# Redesigning a helical minibinder against IspF, one trial at a time

The target is 2-C-methyl-D-erythritol 2,4-cyclodiphosphate synthase, or IspF, from Actinomycetota. This enzyme works in the pathway many bacteria use to make isoprenoid building blocks. Every structure and every binding effect described here is computed; none has been measured.

Target sequence: MRIGTGFDIHRHKSDIDLFIGTVKIEGPGFIAHSDGDIVAHALIDALLGTVALGDIGDFFPSDDEKWSNASGEELVLIIKDKVYEAGLNIENIDVIVLSNIVNISSIKEKIKTSIAELLEIPPSVVSIKGKTTDGYGVLGEEEASASFVTVLGSIN

The binder is a 66-residue helical minibinder.

Starting design: HDLTEEEARQQLREIQEGRDVIIDYFNEAGGASPEEAEAARQRAKRIVNEFPSEQVRRAALSFLNS

The predicted pose of the binder on its target:
Amino acid sequence: MRIGTGFDIHRHKSDIDLFIGTVKIEGPGFIAHSDGDIVAHALIDALLGTVALGDIGDFFPSDDEKWSNASGEELVLIIKDKVYEAGLNIENIDVIVLSNIVNISSIKEKIKTSIAELLEIPPSVVSIKGKTTDGYGVLGEEEASASFVTVLGSIN
Amino acid sequence: HDLTEEEARQQLREIQEGRDVIIDYFNEAGGASPEEAEAARQRAKRIVNEFPSEQVRRAALSFLNS
């Protein structure tokens, strides 16, 4: 078996579209060079980790303007092709979102379905969990959200 | 290479520790001076660099270096 993991966190800002797990959601978006989709970005790192192909920066360098406006969906689809070419079979995906801004419970089925469709896997192997941050500091004061993604897989 | 059960358990412990390190770094850097934020980032990197699993180190460092 193989395990991959990814981590991402961004601050929210008003008047920016919010994307989480490739789903557009009501609420303040993320301050980032791209759409700031914390779940998509963490998922990419987790997928690459299962097959030891590096990290998101190896494929989508931040100094390459080609990717500065790319959606998380576009990046996930590119990485899906790479990891499937490497022989990855996804067993399950676990997603944790820490947010005081976004009510994950109300949207987790949409996120689950979107990820499952993009990766061409059953929704039953994708788990989405939300938790409040409740902490002090920037997560509490500056309104940030984080995502942690873990992928379990095997190689043909 | 496929993981043994013990290697998988070790990676899962490192993933949990990596999550905690990243949350602590983000909270410490919030509202901090540039020097304090950089010190917090370097402390997080020193912890992560001690993880045995390369892929867990890469994932955590990918975030910390961004």

The site centers on the target's first strand, from Arg2 to Ile9. Beside it lie strand residues such as Leu98, Ala146 and Phe148, and the loop around Val138 and Leu139. Much of this surface is nonpolar, but the strand's backbone also offers hydrogen-bonding groups, and Asp55 and Asp58 add negative charge at one edge. The binder covers the site with helix 1, helix 3 and the short loop before helix 1.

Each trial changes the baseline, meaning the best design so far. A variant predicted to bind better becomes the new baseline; otherwise its mutations are dropped.

## Trial 1: alanine in place of Leu3

Is alanine in place of Leu3 predicted to be a gain-of-affinity substitution? Leu3 sits in the binder's opening loop. Its side chain rests against the target's Met1 and Ile3, and its backbone hydrogen-bonds to the backbone of Met1.

Result: No, it sharply reduces predicted affinity, and the baseline stays. The model does not place Ala3 with confidence, so its contacts can't be read. A likely reason is size: alanine offers much less nonpolar surface to Met1 and Ile3.

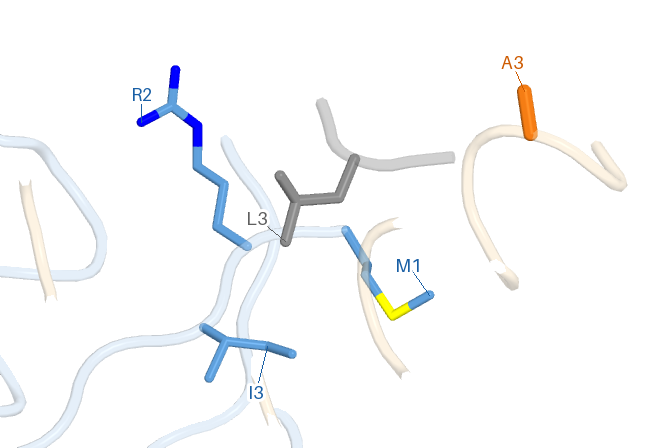
Alanine (orange) in place of Leu3 (gray), laid onto the earlier design's pose, with the target's Met1, Arg2 and Ile3 in blue. Throughout, dashed lines are the polar contacts of just the one model drawn; the text counts only contacts that most of the models share.

## Trial 2: asparagine in place of Ala60

True or false: with asparagine in place of Ala60, the binder is no longer predicted to bind the target as well as the baseline. Ala60 is on helix 3, where it only grazes the target's Phe7.

Result: True, it is predicted to bind less well, and the mutation is dropped. Asn60 has no reliably modelled position. Asparagine is larger and polar, which probably suits the neighborhood of an aromatic ring less well than alanine's small methyl group.

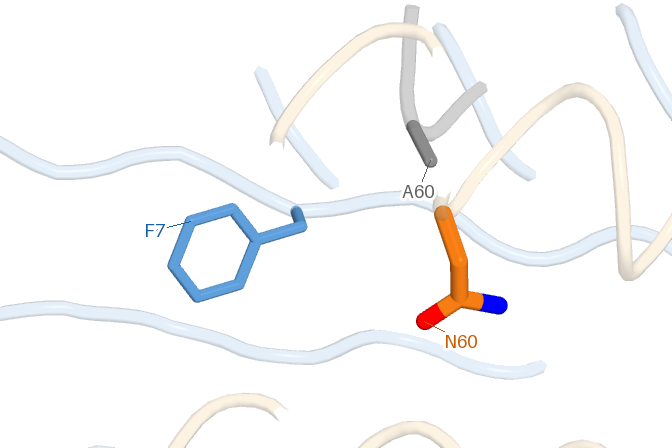
Asparagine in place of Ala60, near the target's Phe7.

## Trial 3: tyrosine in place of Gln55, glycine in place of Ala60

I'm curious, and would appreciate your insight, about whether tyrosine in place of Gln55 together with glycine in place of Ala60 leaves the target bound more firmly, by prediction, than the baseline does. Both positions are on helix 3. The Gln55 side chain hydrogen-bonds to the backbone of the target's Ile3 and lies against Gly49; Ala60 lightly meets Phe7.

Result: No, less firmly, according to the prediction, and the baseline stands. Neither new residue is placed confidently, and the trial can't say which mutation does the harm. One possible contributor is the loss of glutamine's amide, which tyrosine lacks.

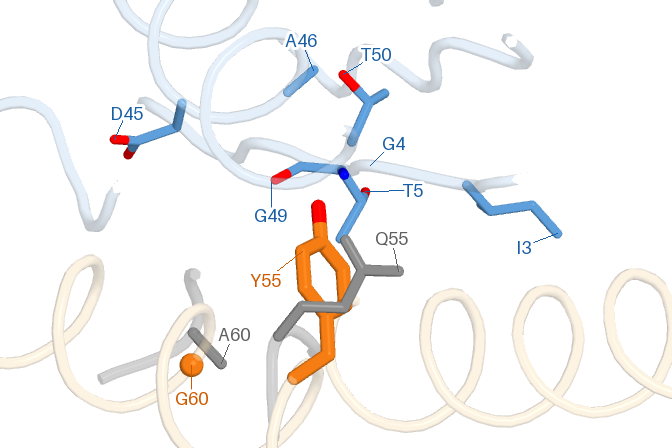
Tyrosine in place of Gln55 and glycine in place of Ala60, laid onto the earlier design's pose, with the target's Ile3, Gly4, Thr5, Asp45, Ala46, Gly49 and Thr50.

## Trial 4: leucine in place of Phe26

Would leucine in place of Phe26 leave the binder binding the target any differently from the baseline, by prediction? Phe26, on helix 1, sits against the target's Ile9, Val138, Leu139 and Ala144.

Result: Yes, much more strongly, the model predicts, and Leu26 is carried forward. Leu26 keeps Val138 and Leu139, and its backbone now hydrogen-bonds to the backbone of Val138. Elsewhere, the binder's Gln11 gains a side-chain hydrogen bond to the backbone of Ile3, and its Arg19 a salt bridge with the target's Asp94. Perhaps the smaller side chain lets the helix settle better here.

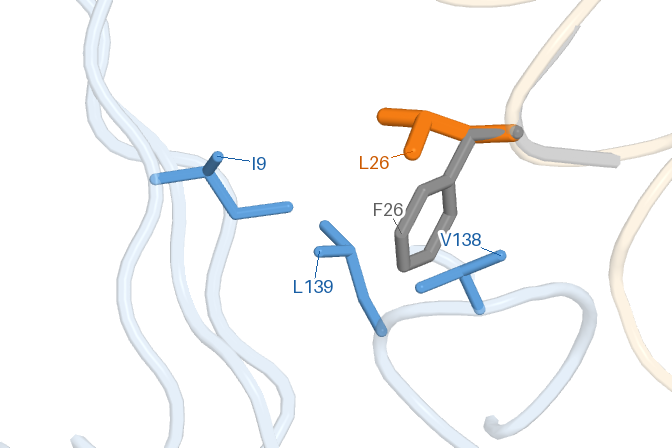
Leucine in place of Phe26, with the old binder laid onto the new pose, beside the target's Ile9, Val138 and Leu139.

## Trial 5: isoleucine in place of Leu26

What happens to predicted affinity for the target when isoleucine in place of Leu26 is introduced into the binder? Leu26 now rests on the target's Val138 and Leu139, with its backbone bonded to that of Val138.

Result: Predicted affinity falls steeply, so Leu26 stays. Ile26 meets Ile9 instead, and the backbone hydrogen bond to Val138 is gone. Leucine and isoleucine are equally nonpolar and have the same number of atoms, so the difference probably lies in side-chain shape.

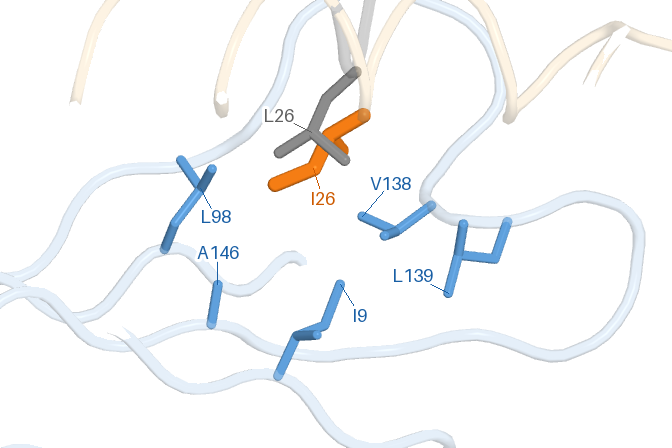
Isoleucine in place of Leu26, with the target's Ile9, Leu98, Val138, Leu139 and Ala146.

## Trial 6: valine in place of Phe63

Judge the variant with valine in place of Phe63: does predicted binding to the target drop? Phe63, near the end of helix 3, touches the target's Phe7, Asp8, Ile9 and Ala146.

Result: No, it climbs, by prediction, and Val63 joins the baseline. Val63 keeps Phe7, Asp8 and Ile9 but gives up Ala146. Meanwhile the binder's Asp2 forms a salt bridge with the target's Arg2, while Leu26 loses its backbone bond to Val138. A compact nonpolar residue may simply fit this spot better than a bulky ring.

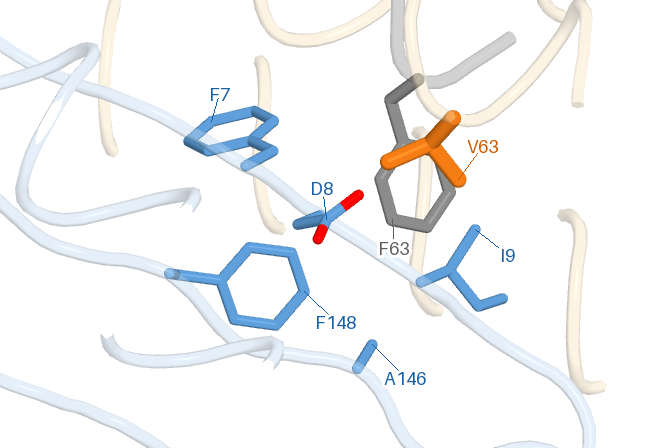
Valine in place of Phe63, with the target's Phe7, Asp8, Ile9, Ala146 and Phe148.

## Trial 7: methionine in place of Ala8, asparagine in place of Ser62

Are methionine in place of Ala8 and asparagine in place of Ser62, taken together, predicted to be a gain-of-affinity pair? Ala8, early in helix 1, lies against the target's Met1. Ser62, on helix 3, uses its side chain to hydrogen-bond to the backbone of Phe7.

Result: No, the pair reduces predicted affinity, and both mutations are dropped. Yet Met8 reaches Ile3 as well as Met1, and Asn62 keeps the bond to Phe7 and adds one to Asp8. The salt bridge between the binder's Asp2 and the target's Arg2 disappears, which may contribute, but the effects of the two mutations can't be separated.

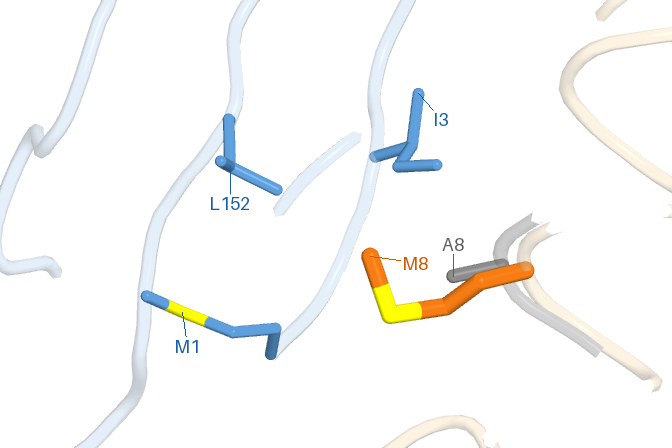
Methionine in place of Ala8, with the target's Met1, Ile3 and Leu152.

## Trial 8: isoleucine in place of Leu12

True or false: with isoleucine in place of Leu12, the binder is no longer predicted to bind the target as well as the baseline. Leu12 sits on helix 1 against the target's Ile3.

Result: True, it is predicted to bind far less well, and Leu12 stays. Ile12 still meets Ile3, so the direct contact doesn't explain the size of the fall. The altered side-chain shape may disturb the fit around it; the salt bridge from Asp2 to the target's Arg2 is also missing.

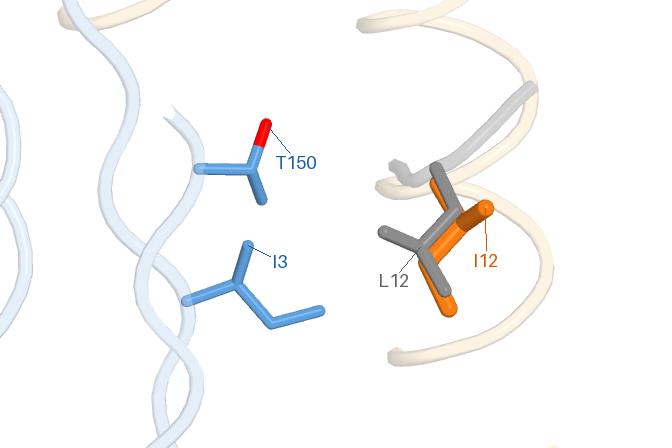
Isoleucine in place of Leu12, with the target's Ile3 and Thr150.

## Trial 9: valine in place of Ala60

I'd also like to know whether valine in place of Ala60 leaves the target bound more firmly, by prediction, than the baseline does. In the current baseline, Ala60 rests against the target's Phe7.

Result: No, far less firmly, the model predicts, and Ala60 is kept. Val60 still touches Phe7, but the binder's Ser62 loses its hydrogen bond to that residue's backbone. Valine is nonpolar too, so its extra bulk is the likelier problem.

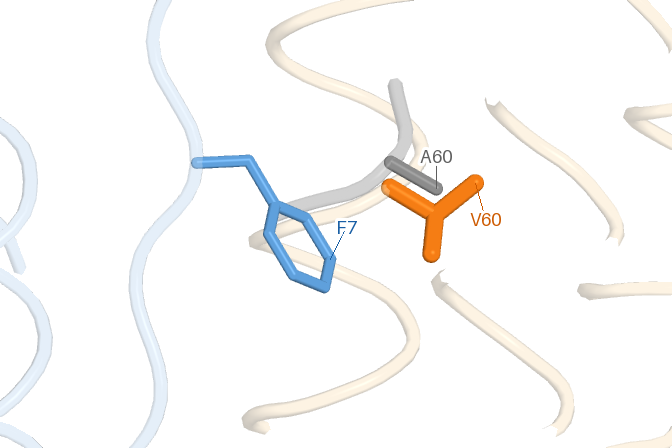
Valine in place of Ala60, beside the target's Phe7.

## Trial 10: isoleucine in place of Val63

Would isoleucine in place of Val63 leave the binder binding the target any differently from the baseline, by prediction? Val63 touches the target's Phe7, Asp8 and Ile9.

Result: Yes, much more weakly, by prediction, and Val63 remains. The model gives Ile63 no dependable position. Isoleucine is only one carbon larger than valine, so room may be tight here.

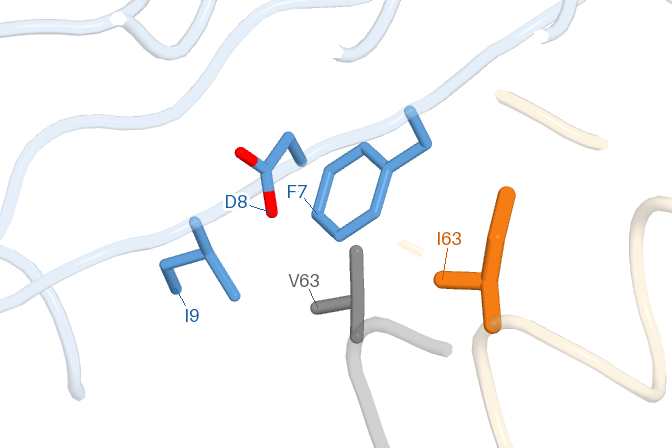
Isoleucine in place of Val63, with the target's Phe7, Asp8 and Ile9.

## Trial 11: methionine in place of Gln11, alanine in place of Gly18

What happens to predicted affinity for the target when methionine in place of Gln11 and alanine in place of Gly18 are introduced into the binder together? Both are on helix 1. Gln11 lies against the target's Ile3, and Gly18 just reaches Phe7.

Result: Predicted affinity rises, and both mutations are carried forward. Met11 keeps its contact with Ile3, Ala18 sits more firmly against Phe7, and the binder's Asn27 gains a side-chain hydrogen bond to the backbone of Asp134. Added nonpolar surface beside nonpolar neighbors is a plausible reason, but neither mutation can be credited alone.

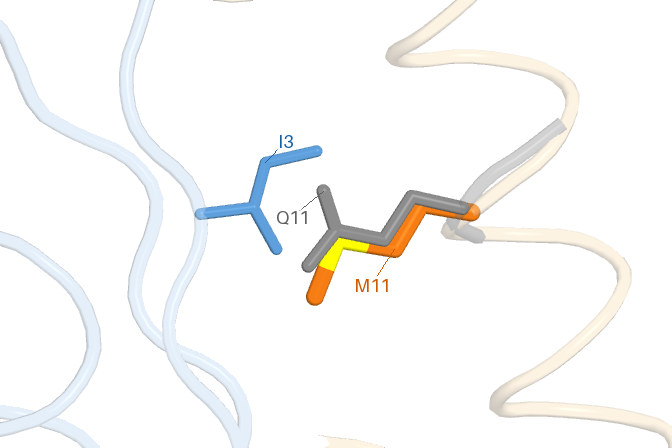
Methionine in place of Gln11, beside the target's Ile3.

## Trial 12: alanine in place of Glu6

Judge the variant with alanine in place of Glu6: does predicted binding to the target drop? Glu6, on helix 1, makes no lasting contact with the target.

Result: No, it holds about steady, by prediction, and the baseline is left as it was. Ala6 makes no lasting contact either, which fits the small effect. Asn27's bond to Asp134 is absent from this model, without a clear change in the prediction.

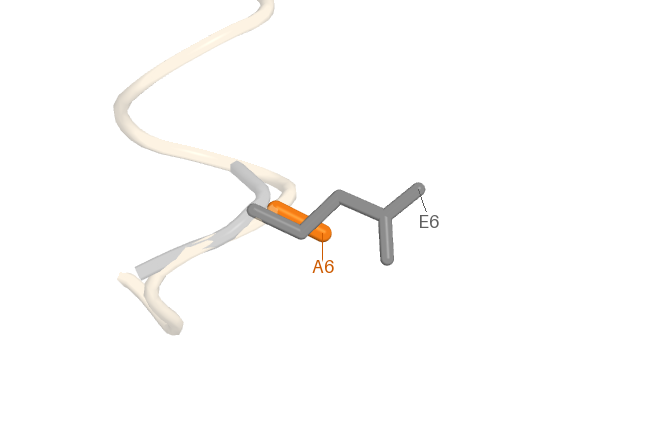
Alanine in place of Glu6, with no target residue close enough to be drawn.

## Trial 13: tryptophan in place of Tyr25

Is tryptophan in place of Tyr25 predicted to be a gain-of-affinity substitution? Tyr25, on helix 1, skims the target's Val138 and Leu139.

Result: No, predicted affinity is about unchanged, and Tyr25 stays. Trp25 makes only a slight contact with Val138. One aromatic residue replaces another at the margin of the interface, which probably explains the small effect.

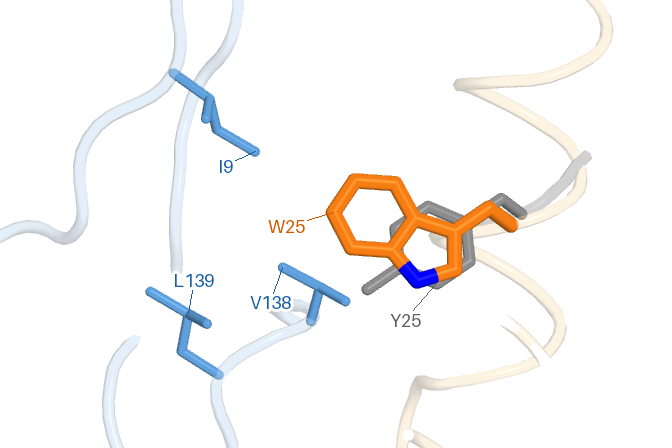
Tryptophan in place of Tyr25, with the target's Ile9, Val138 and Leu139.

## Trial 14: valine in place of Ile15

True or false: with valine in place of Ile15, the binder is no longer predicted to bind the target as well as the baseline. Ile15 lies on helix 1 against the target's Thr5.

Result: True, it is predicted to bind less well, and Ile15 is retained. Val15 still meets Thr5, but Asn27's bond to Asp134 is lost. Valine is one carbon smaller, so it may fill the space less completely.

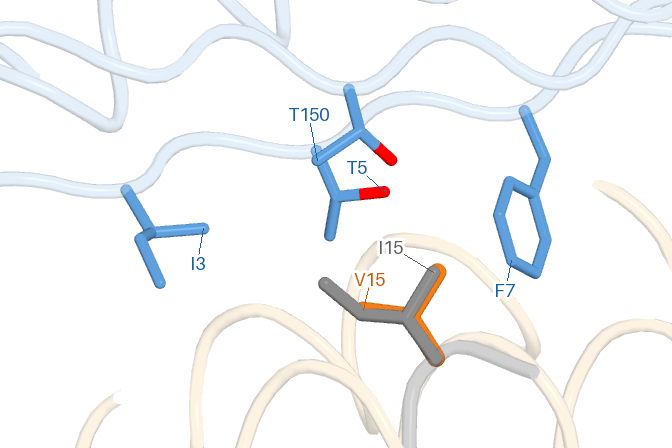
Valine in place of Ile15, with the target's Ile3, Thr5, Phe7 and Thr150.

## Trial 15: leucine in place of Gly30, valine in place of Gln55

Another open question is whether leucine in place of Gly30 plus valine in place of Gln55 leaves the target bound more firmly, by prediction, than the baseline does. Gly30, in the loop after helix 1, brushes the target's Tyr136 and Gly137. The Gln55 side chain hydrogen-bonds to the backbone of Ile3 and Thr5 and rests against Gly4 and Gly49.

Result: No, far less firmly, the model predicts, and both mutations are dropped. Neither new residue is confidently placed. Valine's side chain cannot form hydrogen bonds, a probable cost, though leucine at position 30 may share the blame.

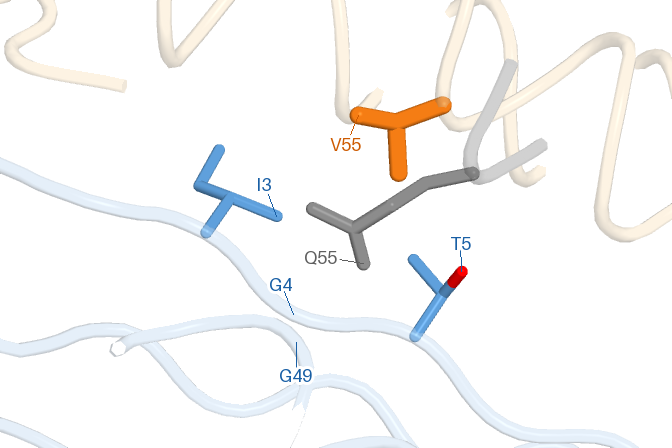
Valine in place of Gln55, with the target's Ile3, Gly4, Thr5 and Gly49.

## Trial 16: histidine in place of Asp2, glutamate in place of Ala59

Would histidine in place of Asp2 together with glutamate in place of Ala59 leave the binder binding the target any differently from the baseline, by prediction? Asp2, in the opening loop, forms a salt bridge with the target's Arg2. Ala59, on helix 3, sits against Thr5, Gly6 and Phe7.

Result: Yes, much more weakly, by prediction, and the baseline stands. His2 bonds to the backbone of Met1 instead of pairing with Arg2. Glu59 gains a hydrogen bond to the backbone of Phe7 but comes near Asp45, which is also negative. Unfavorable charge is the likely theme, though the two mutations' shares are unknown.

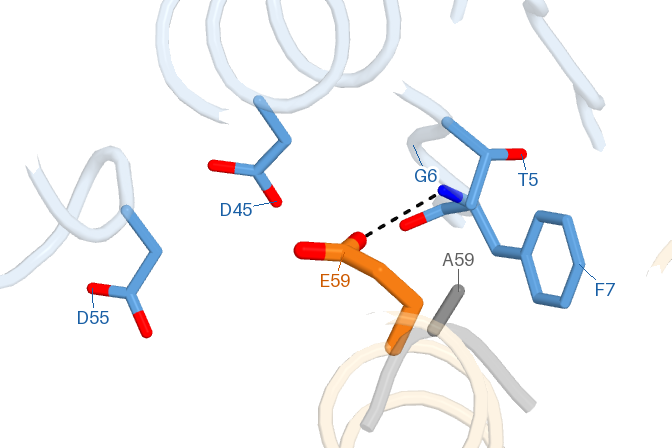
Glutamate in place of Ala59, with the target's Thr5, Gly6, Phe7, Asp45 and Asp55.

## The final design

The best design is the baseline set in Trial 11. It differs from the start by Met11, Ala18, Leu26 and Val63, and its predicted affinity is far better.

Final design: HDLTEEEARQMLREIQEARDVIIDYLNEAGGASPEEAEAARQRAKRIVNEFPSEQVRRAALSVLNS

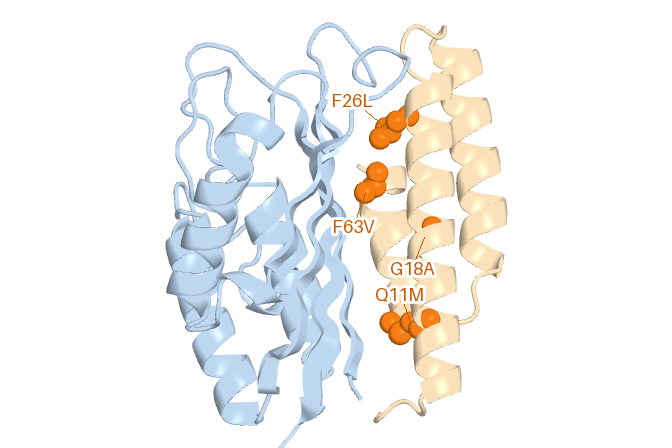
The whole final complex, with the target in pale blue, the binder in pale orange and the side chains that differ from the start as orange spheres.

## What this target wants from a binder

The predictions favor a closely fitted nonpolar face on helix 1: leucine at 12 against the target's Ile3, isoleucine at 15 against Thr5, and leucine at 26 near Ile9 and Val138. Shape matters as well as greasiness, since swapping leucine for isoleucine is predicted to be costly at both 12 and 26. Leucine at 3 is also favored over alanine. Methionine at 11 and alanine at 18 help as a pair.

On helix 3, the predictions favor small residues near Phe7. Alanine at 60 beats asparagine and valine, while glycine was tried only alongside another mutation. Valine at 63 beats both phenylalanine and isoleucine.

Polar groups seem useful where they have a partner. Glutamine at 55 can bond to the first strand's backbone, and aspartate at 2 can pair with Arg2, but their replacements were always tested with other mutations, so this advice is tentative. The same doubt covers the advice to keep negative charge at 59 away from Asp45, and to leave Ala8 and Ser62 alone. Positions 6 and 25 look tolerant of the single changes tried, so the predictions offer little reason to look there first for gains.